Designing a nanobody against a class III-fold aminotransferase

The target is a pyridoxal phosphate-dependent enzyme of the aminotransferase class III fold from Candidatus Methylacidithermus pantelleriae, possibly a single domain of it: MPEKGRLLLERLVGLASRFSILRAPRGLGLLAGVDVVDNNGRADPQKAIQIAKRLLERGLVLVPSGVKGSSLSFCPPLTIRRKELQWALEELERVLGSMA

The starting binder is a nanobody: QVQLVESGGGLVQAGGSLRLSCAASGFISDIAYVHWYRQAPGKEREWVAAIGFSDNKKHYADSVKGRFTISRDNAKNTVYLQMNSLKPEDTAVYYCNVVLIDEYYQTDEYWGQGTQVTVSA

Predicted structure:
Amino acid sequence: MPEKGRLLLERLVGLASRFSILRAPRGLGLLAGVDVVDNNGRADPQKAIQIAKRLLERGLVLVPSGVKGSSLSFCPPLTIRRKELQWALEELERVLGSMA
Amino acid sequence: QVQLVESGGGLVQAGGSLRLSCAASGFISDIAYVHWYRQAPGKEREWVAAIGFSDNKKHYADSVKGRFTISRDNAKNTVYLQMNSLKPEDTAVYYCNVVLIDEYYQTDEYWGQGTQVTVSA
């Protein structure tokens, strides 16, 4: 679904512009990811886990990934509705805002 | 290749309004996000507002919420920043930043040259 994949990457790009703890938004279709970094731009797996835990508390499951476990991966089902995808991205935004 | 032209800046009294425009031309089909940034003399560039093109979702820095409104006109490939209730601390050069995402999910970005906004007491 090109439209939903584009929306997902667009929103990750927007979040990375607004929140300095996110870097390198990337995607291909509904598979997307972003890196979590500290103030010096270094991988921050503890912050990635913190984000994942806060999202889980809100009912959203993301898996920290990457060699250092400092990336967040998005792999929603192909049948995800646009509204559900938008809700997930809004929850991520709220978590990032609470940590700023 | 994308060309960006900001306009609409100028001198205005505190409490006044200005509308900035960011007009994009060239190869523009892949525009995904447009941001406004500003930079006051001697300060770092700061993010002001953004609009996503897939869902028209709008975002604002806390310092401008309720006073500034970002919008777009797809027919003209133009993004606007309506600035109301202007304060002297809004004085800065305002920059338009355009992020593209192509069909291969490659990203690129372009910056305008900036437009000066000066708010007098």

The site centres on a target helix running through R6, L9, E10, V13, G14, S17 and R18, together with the nearby stretch G27, L28 and G29. The binder meets it with all three CDR loops and the framework residue W47. Numbering runs sequentially along each chain and follows no antibody scheme. Every structure and binding effect here is computed, not measured.

Problem. The binder's V99, in CDR3, rests against the target's V13. What does V99T do to the starting design?

Solution. Predicted binding is unchanged. Threonine has nearly the shape of valine and keeps the contact with V13, so its hydroxyl seems neither to help nor to hurt. The starting design is retained.

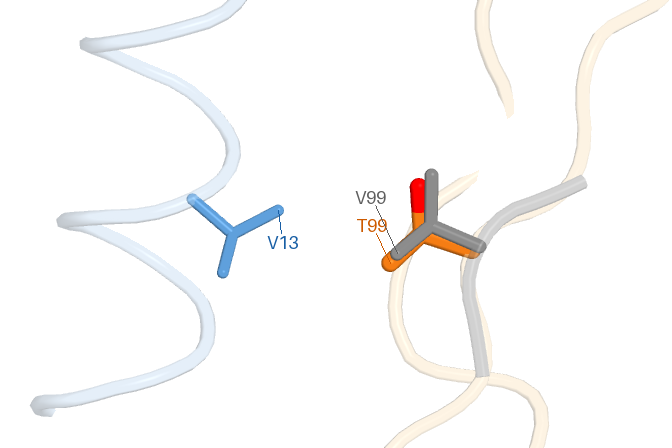
V99T beside the target's V13, with the old side chain gray, the new one orange and target residues blue. In every panel, a dashed line is a polar contact in that particular model; the text counts only contacts that most of the models share.

Problem. Further along CDR3, the binder's T107 only grazes the target's V13. How does T107I fare?

Solution. It is predicted to improve binding. I107 lies against the target's L9, V13 and P25, although the binder's S54 and D55 lose touch with the target's L7. A larger, nonpolar side chain probably covers this hydrophobic patch better than threonine can. T107I is carried forward.

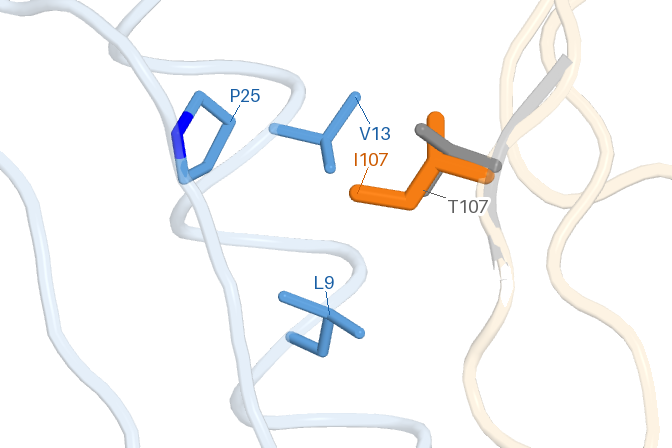
T107I with the target's L9, V13 and P25.

Problem. With I107 in place, the binder's V99 still leans on the target's V13. What follows from V99Y?

Solution. The prediction is about level with the best design so far. Y99 touches V13 as valine did, while the binder's I107 loses contact with the target's P25. The ring finds no new partner, and valine stays.

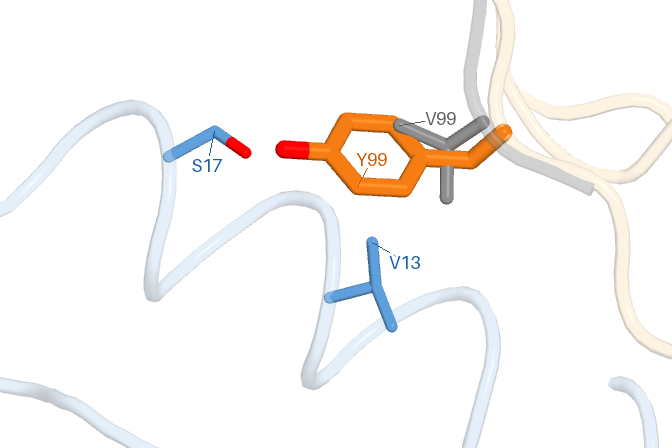
V99Y with the target's V13 and S17.

Problem. V99F offers the target's V13 a ring without the hydroxyl in place of the same valine. What is the effect?

Solution. Predicted binding is essentially the same. F99 also sits against V13 alone, suggesting that the extra bulk buys nothing here. The change is set aside.

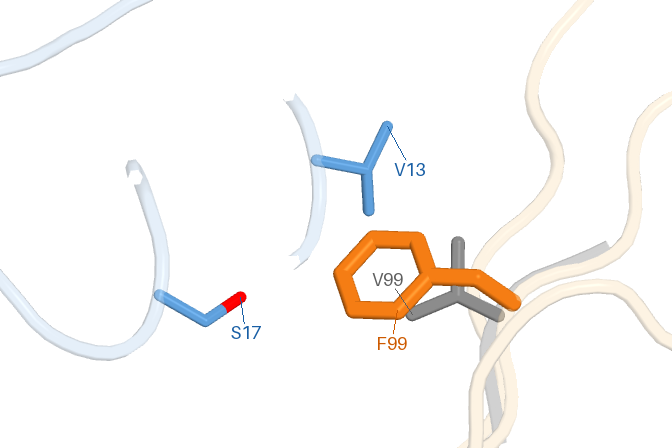
V99F with the target's V13 and S17.

Problem. The binder's G52, in CDR2, has no side chain and no lasting contact with the target. What happens with G52R?

Solution. The result is a large predicted gain. R52 lies along the target's E10 and R11, despite sharing a positive charge with R11. Meanwhile the binder's K57 is no longer close to R11, and its A32 loses its packing against E10. The long side chain plausibly fills space that glycine left empty. G52R joins T107I in the best design so far.

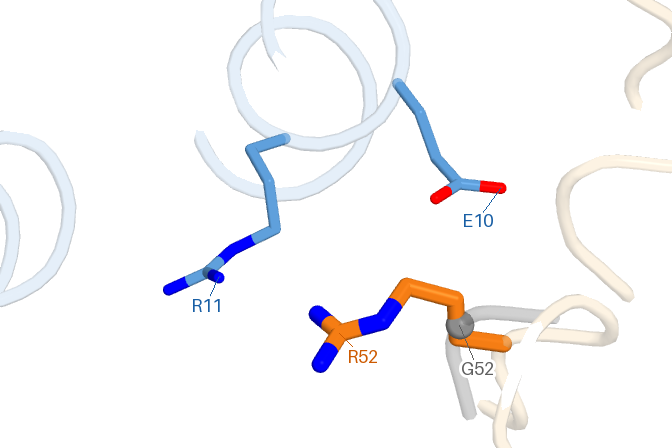
G52R with the target's E10 and R11.

Problem. The binder's Y33, in CDR1, covers the target's E10, V13 and G14 and hydrogen-bonds to the backbone of E10. How does Y33M compare?

Solution. It comes out behind in the prediction. M33 touches the same residues but lacks the hydrogen bond. The binder's R52 also loses its packing on E10, and I107 its contact with P25. Nonpolar contact alone appears insufficient, so tyrosine stays.

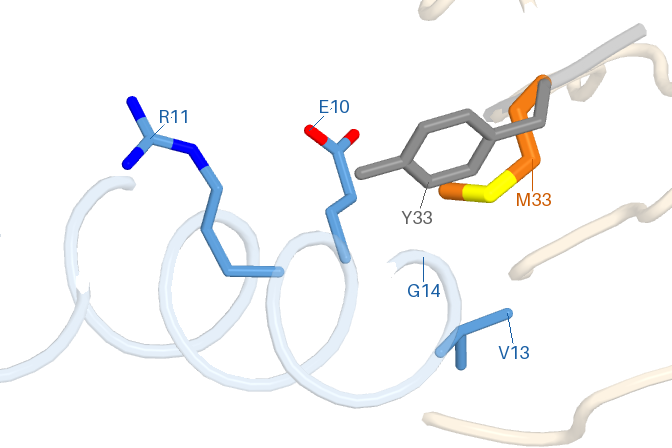
Y33M with the target's E10, R11, V13 and G14.

Problem. Y33R puts a positive charge where that tyrosine meets the target's E10, V13 and G14. What does the prediction say?

Solution. The change is predicted to impair binding and is dropped. R33 keeps the packing and forms a salt bridge with E10, but the bond to the E10 backbone disappears. So do the hydrogen bonds from the binder's S54 to E10 and from its D30 backbone to the target's R6. The charge pair apparently cannot repay these losses.

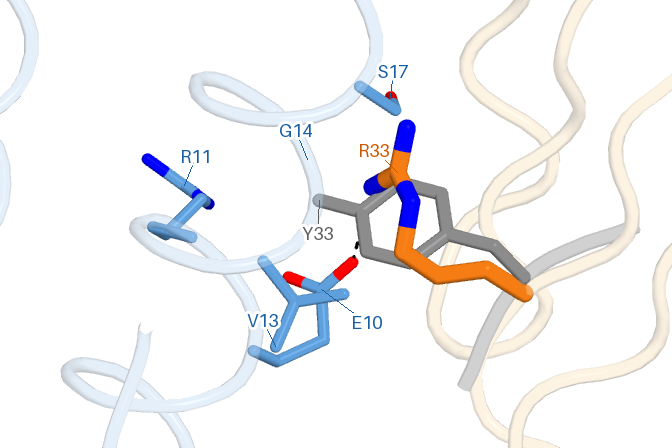
Y33R with the target's E10, R11, V13, G14 and S17.

Problem. The binder's D30, in CDR1, makes a backbone hydrogen bond to the target's R6. What comes of reversing its charge with D30R?

Solution. Predicted binding holds about steady. The hydrogen bond goes and R30 sits near the similarly charged R6, yet there is no clear cost. This position probably contributes little, and aspartate remains.

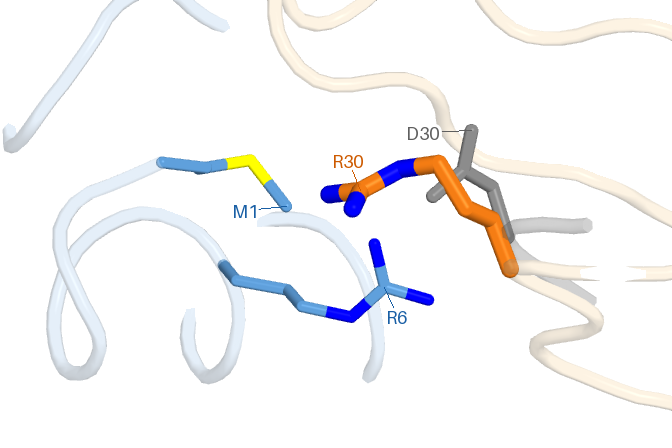
D30R with the target's M1 and R6.

Problem. The binder's R52 runs along the target's E10 and R11, close to the positive charge of the latter. How does R52W do?

Solution. It is predicted to diminish binding. W52 removes the like-charge pairing, touches the target's L7, E10 and R11, and hydrogen-bonds to E10. These contacts look favorable and do not explain the loss. Arginine is kept.

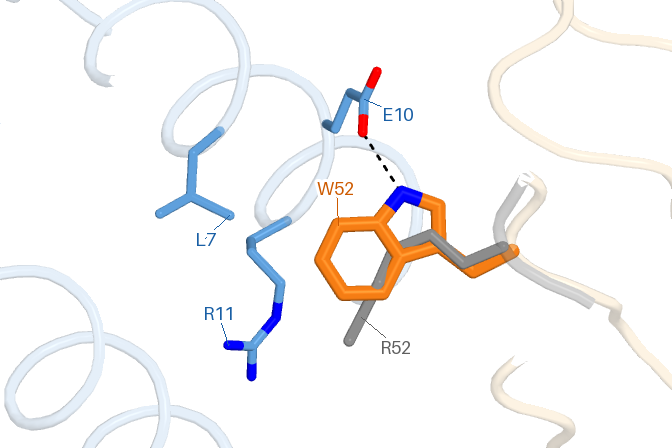
R52W with the target's L7, E10 and R11.

Problem. The binder's I101, in CDR3, nestles against the target's L9, E10 and V13, and its backbone hydrogen-bonds to R6. What does I101R bring?

Solution. It brings a large predicted loss and is discarded. The complex cannot be modelled reliably, so new contacts are unknown. A long, charged side chain probably suits the nonpolar surface of L9 and V13 poorly, even with E10 nearby.

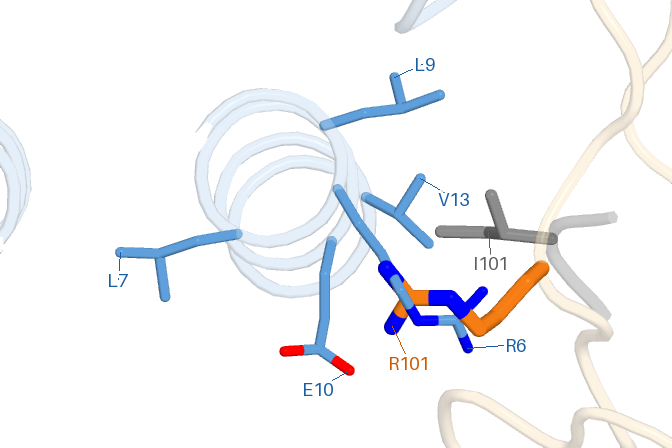
I101R, with the variant laid onto the earlier design's pose, beside the target's R6, L7, L9, E10 and V13.

Problem. R52K keeps a positive charge where the binder's arginine lies on the target's E10 and R11. How do the two compare?

Solution. Lysine comes out behind in the prediction. K52 touches E10 and forms a salt bridge with it, but no longer packs against R11 while staying near its charge. Since tryptophan also falls short, neither charge nor bulk alone seems enough. Arginine may fit through its combination of reach and a flat, charged tip, and it stays.

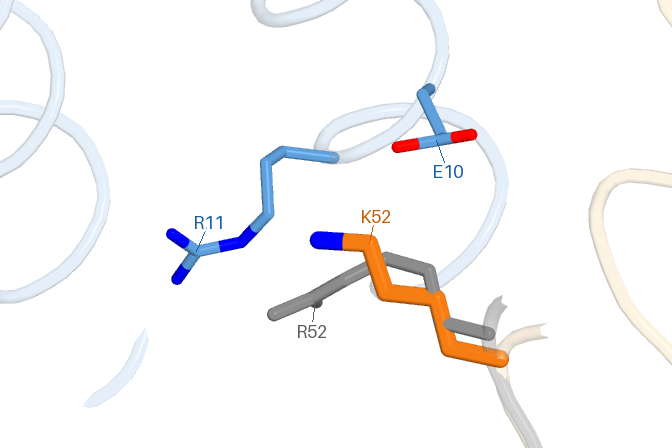
R52K with the target's E10 and R11.

Problem. In the best design so far, the binder's V99 only brushes the target's V13. What is the effect of V99W?

Solution. Predicted binding is sharply reduced, and no trustworthy arrangement of the complex emerges. Tryptophan's double ring may exceed the room that accommodated phenylalanine and tyrosine, though those were tried before R52 was present. Valine is retained.

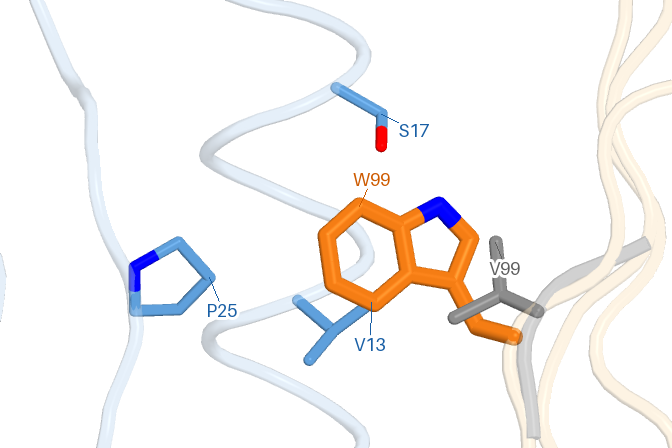
V99W with the target's V13, S17 and P25.

Problem. The binder's V34, in CDR1, makes no consistent contact with the target. What does V34M do?

Solution. It is predicted to boost binding. M34 does not engage the target either, but the binder's V99 now settles against the target's V13. Position 34 usually points into a nanobody's core, so methionine may adjust how the loops are supported, although the contacts do not establish this. V34M is carried forward with T107I and G52R.

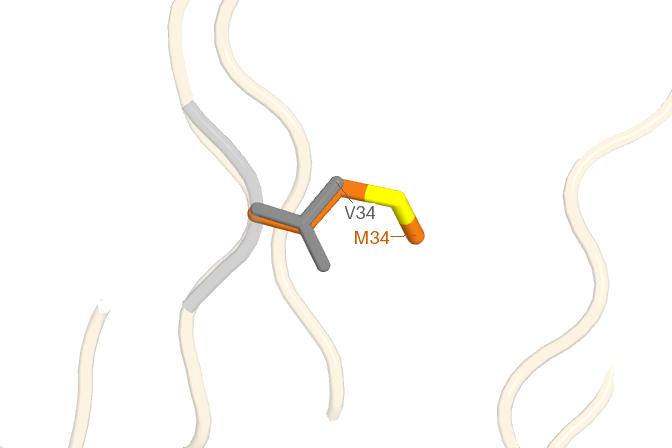
V34M, with no target residue close enough to be drawn.

Problem. The binder's A32, in CDR1, lightly touches the target's R6 and E10. How does A32Y fare?

Solution. The change is predicted to impair binding severely and is not kept. The model cannot place the binder with confidence. A likely reading is that the space beside the helix admits a methyl group but not an aromatic ring.

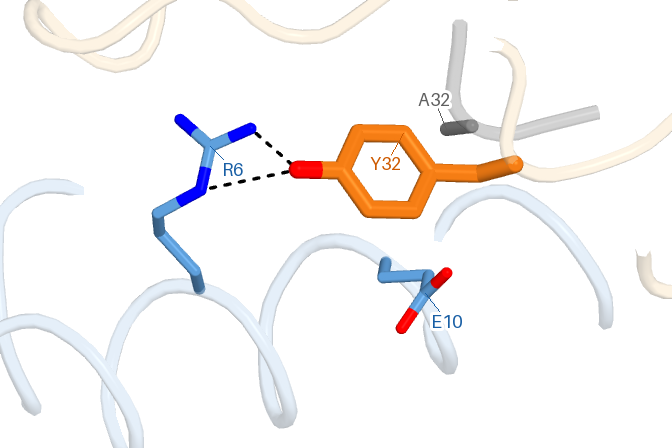
A32Y with the target's R6 and E10.

Problem. Y33Q puts a polar amide in place of the binder's ring, which covers the target's E10, V13 and G14 and bonds to the E10 backbone. What results?

Solution. Predicted binding is reduced. Q33 hydrogen-bonds to the backbone of E10 and G14 but gives up the packing. Methionine and arginine keep the packing and lose the backbone bond, so tyrosine's advantage is probably that it supplies both. It remains in place.

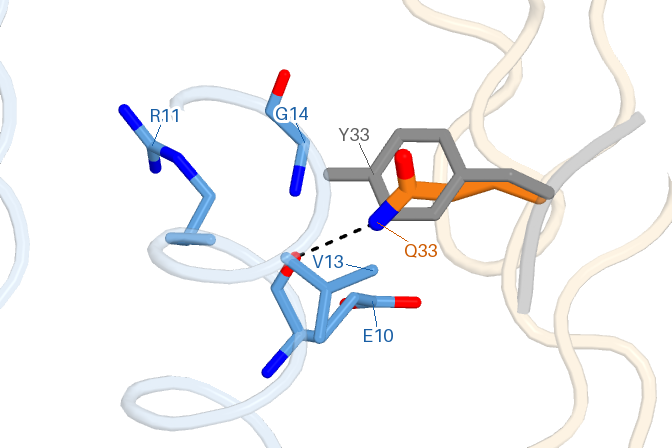
Y33Q with the target's E10, R11, V13 and G14.

Problem. The binder's I31, in CDR1, has only a glancing contact with the target's R6. What happens with I31F?

Solution. There is a large predicted loss, and isoleucine stays. F31 reaches the target's E3, R6 and E10, so the added contacts do not account for the result. The ring may disturb the loop or the way the binder sits.

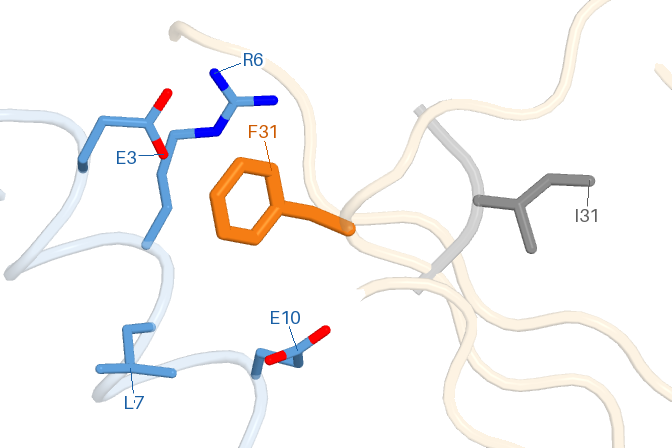
I31F, with the old binder laid onto the new pose, beside the target's E3, R6, L7 and E10.

Problem. The binder's D30 now just skims the target's R6. What does the longer acid in D30E do?

Solution. Predicted binding is about unchanged, and the change is not adopted. E30 engages R6 no more than aspartate does. Together with D30R, this suggests that side-chain charge matters little here.

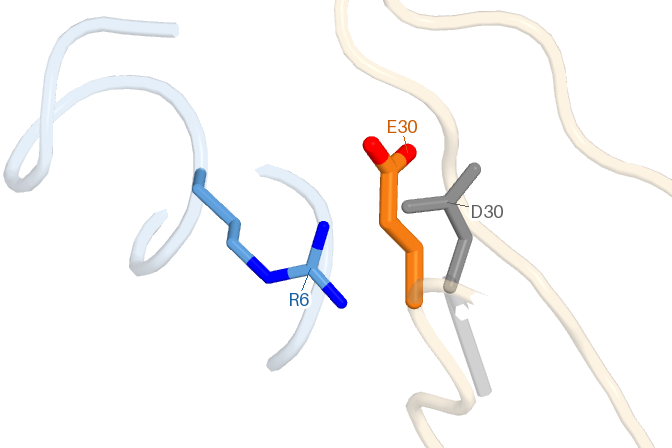
D30E with the target's R6.

The best design overall carries V34M, G52R and T107I. It comes out far ahead of the start in the prediction, with a confidently modelled interface, and its sequence is: QVQLVESGGGLVQAGGSLRLSCAASGFISDIAYMHWYRQAPGKEREWVAAIRFSDNKKHYADSVKGRFTISRDNAKNTVYLQMNSLKPEDTAVYYCNVVLIDEYYQIDEYWGQGTQVTVSA

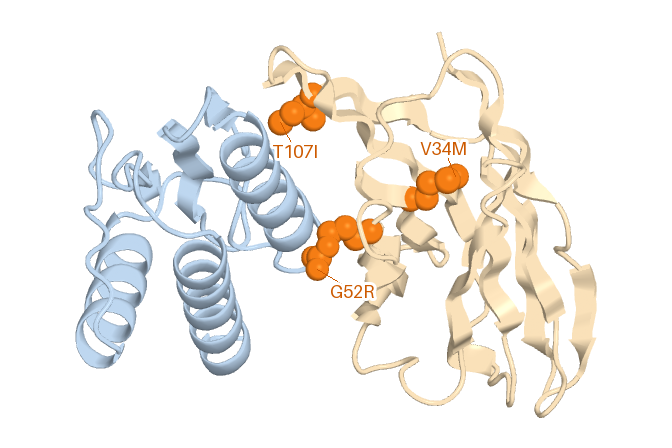
The whole final complex, with the target pale blue, the binder pale orange and the side chains that differ from the start as orange spheres.

The predictions favor a binder that covers the target's helix with closely fitting side chains. On the hydrophobic side, they favor isoleucine at binder position 101 against L9 and E10, and at 107 against L9, V13 and P25. In the middle, they favor tyrosine at 33, which both covers E10, V13 and G14 and bonds to the helix backbone. Arginine is the preferred residue tried at 52, along E10 and R11, and methionine at 34 seems to help indirectly.

The modelled interface also includes the binder's Y105 on G5, L9 and G27 to G29, S54 bonded to E10, H35 bonded to S17, and W47 and H59 against R18. These positions are not varied, so their preferences remain untested.

Binder position 30 tolerates either charge, and 99 accepts valine, threonine or a single ring with no predicted gain. The predictions argue against aromatic rings at 31 and 32, tryptophan at 52 or 99, and arginine at 101. They also argue against giving up Y33 or R52 for a salt bridge to E10, since both such exchanges lower predicted binding.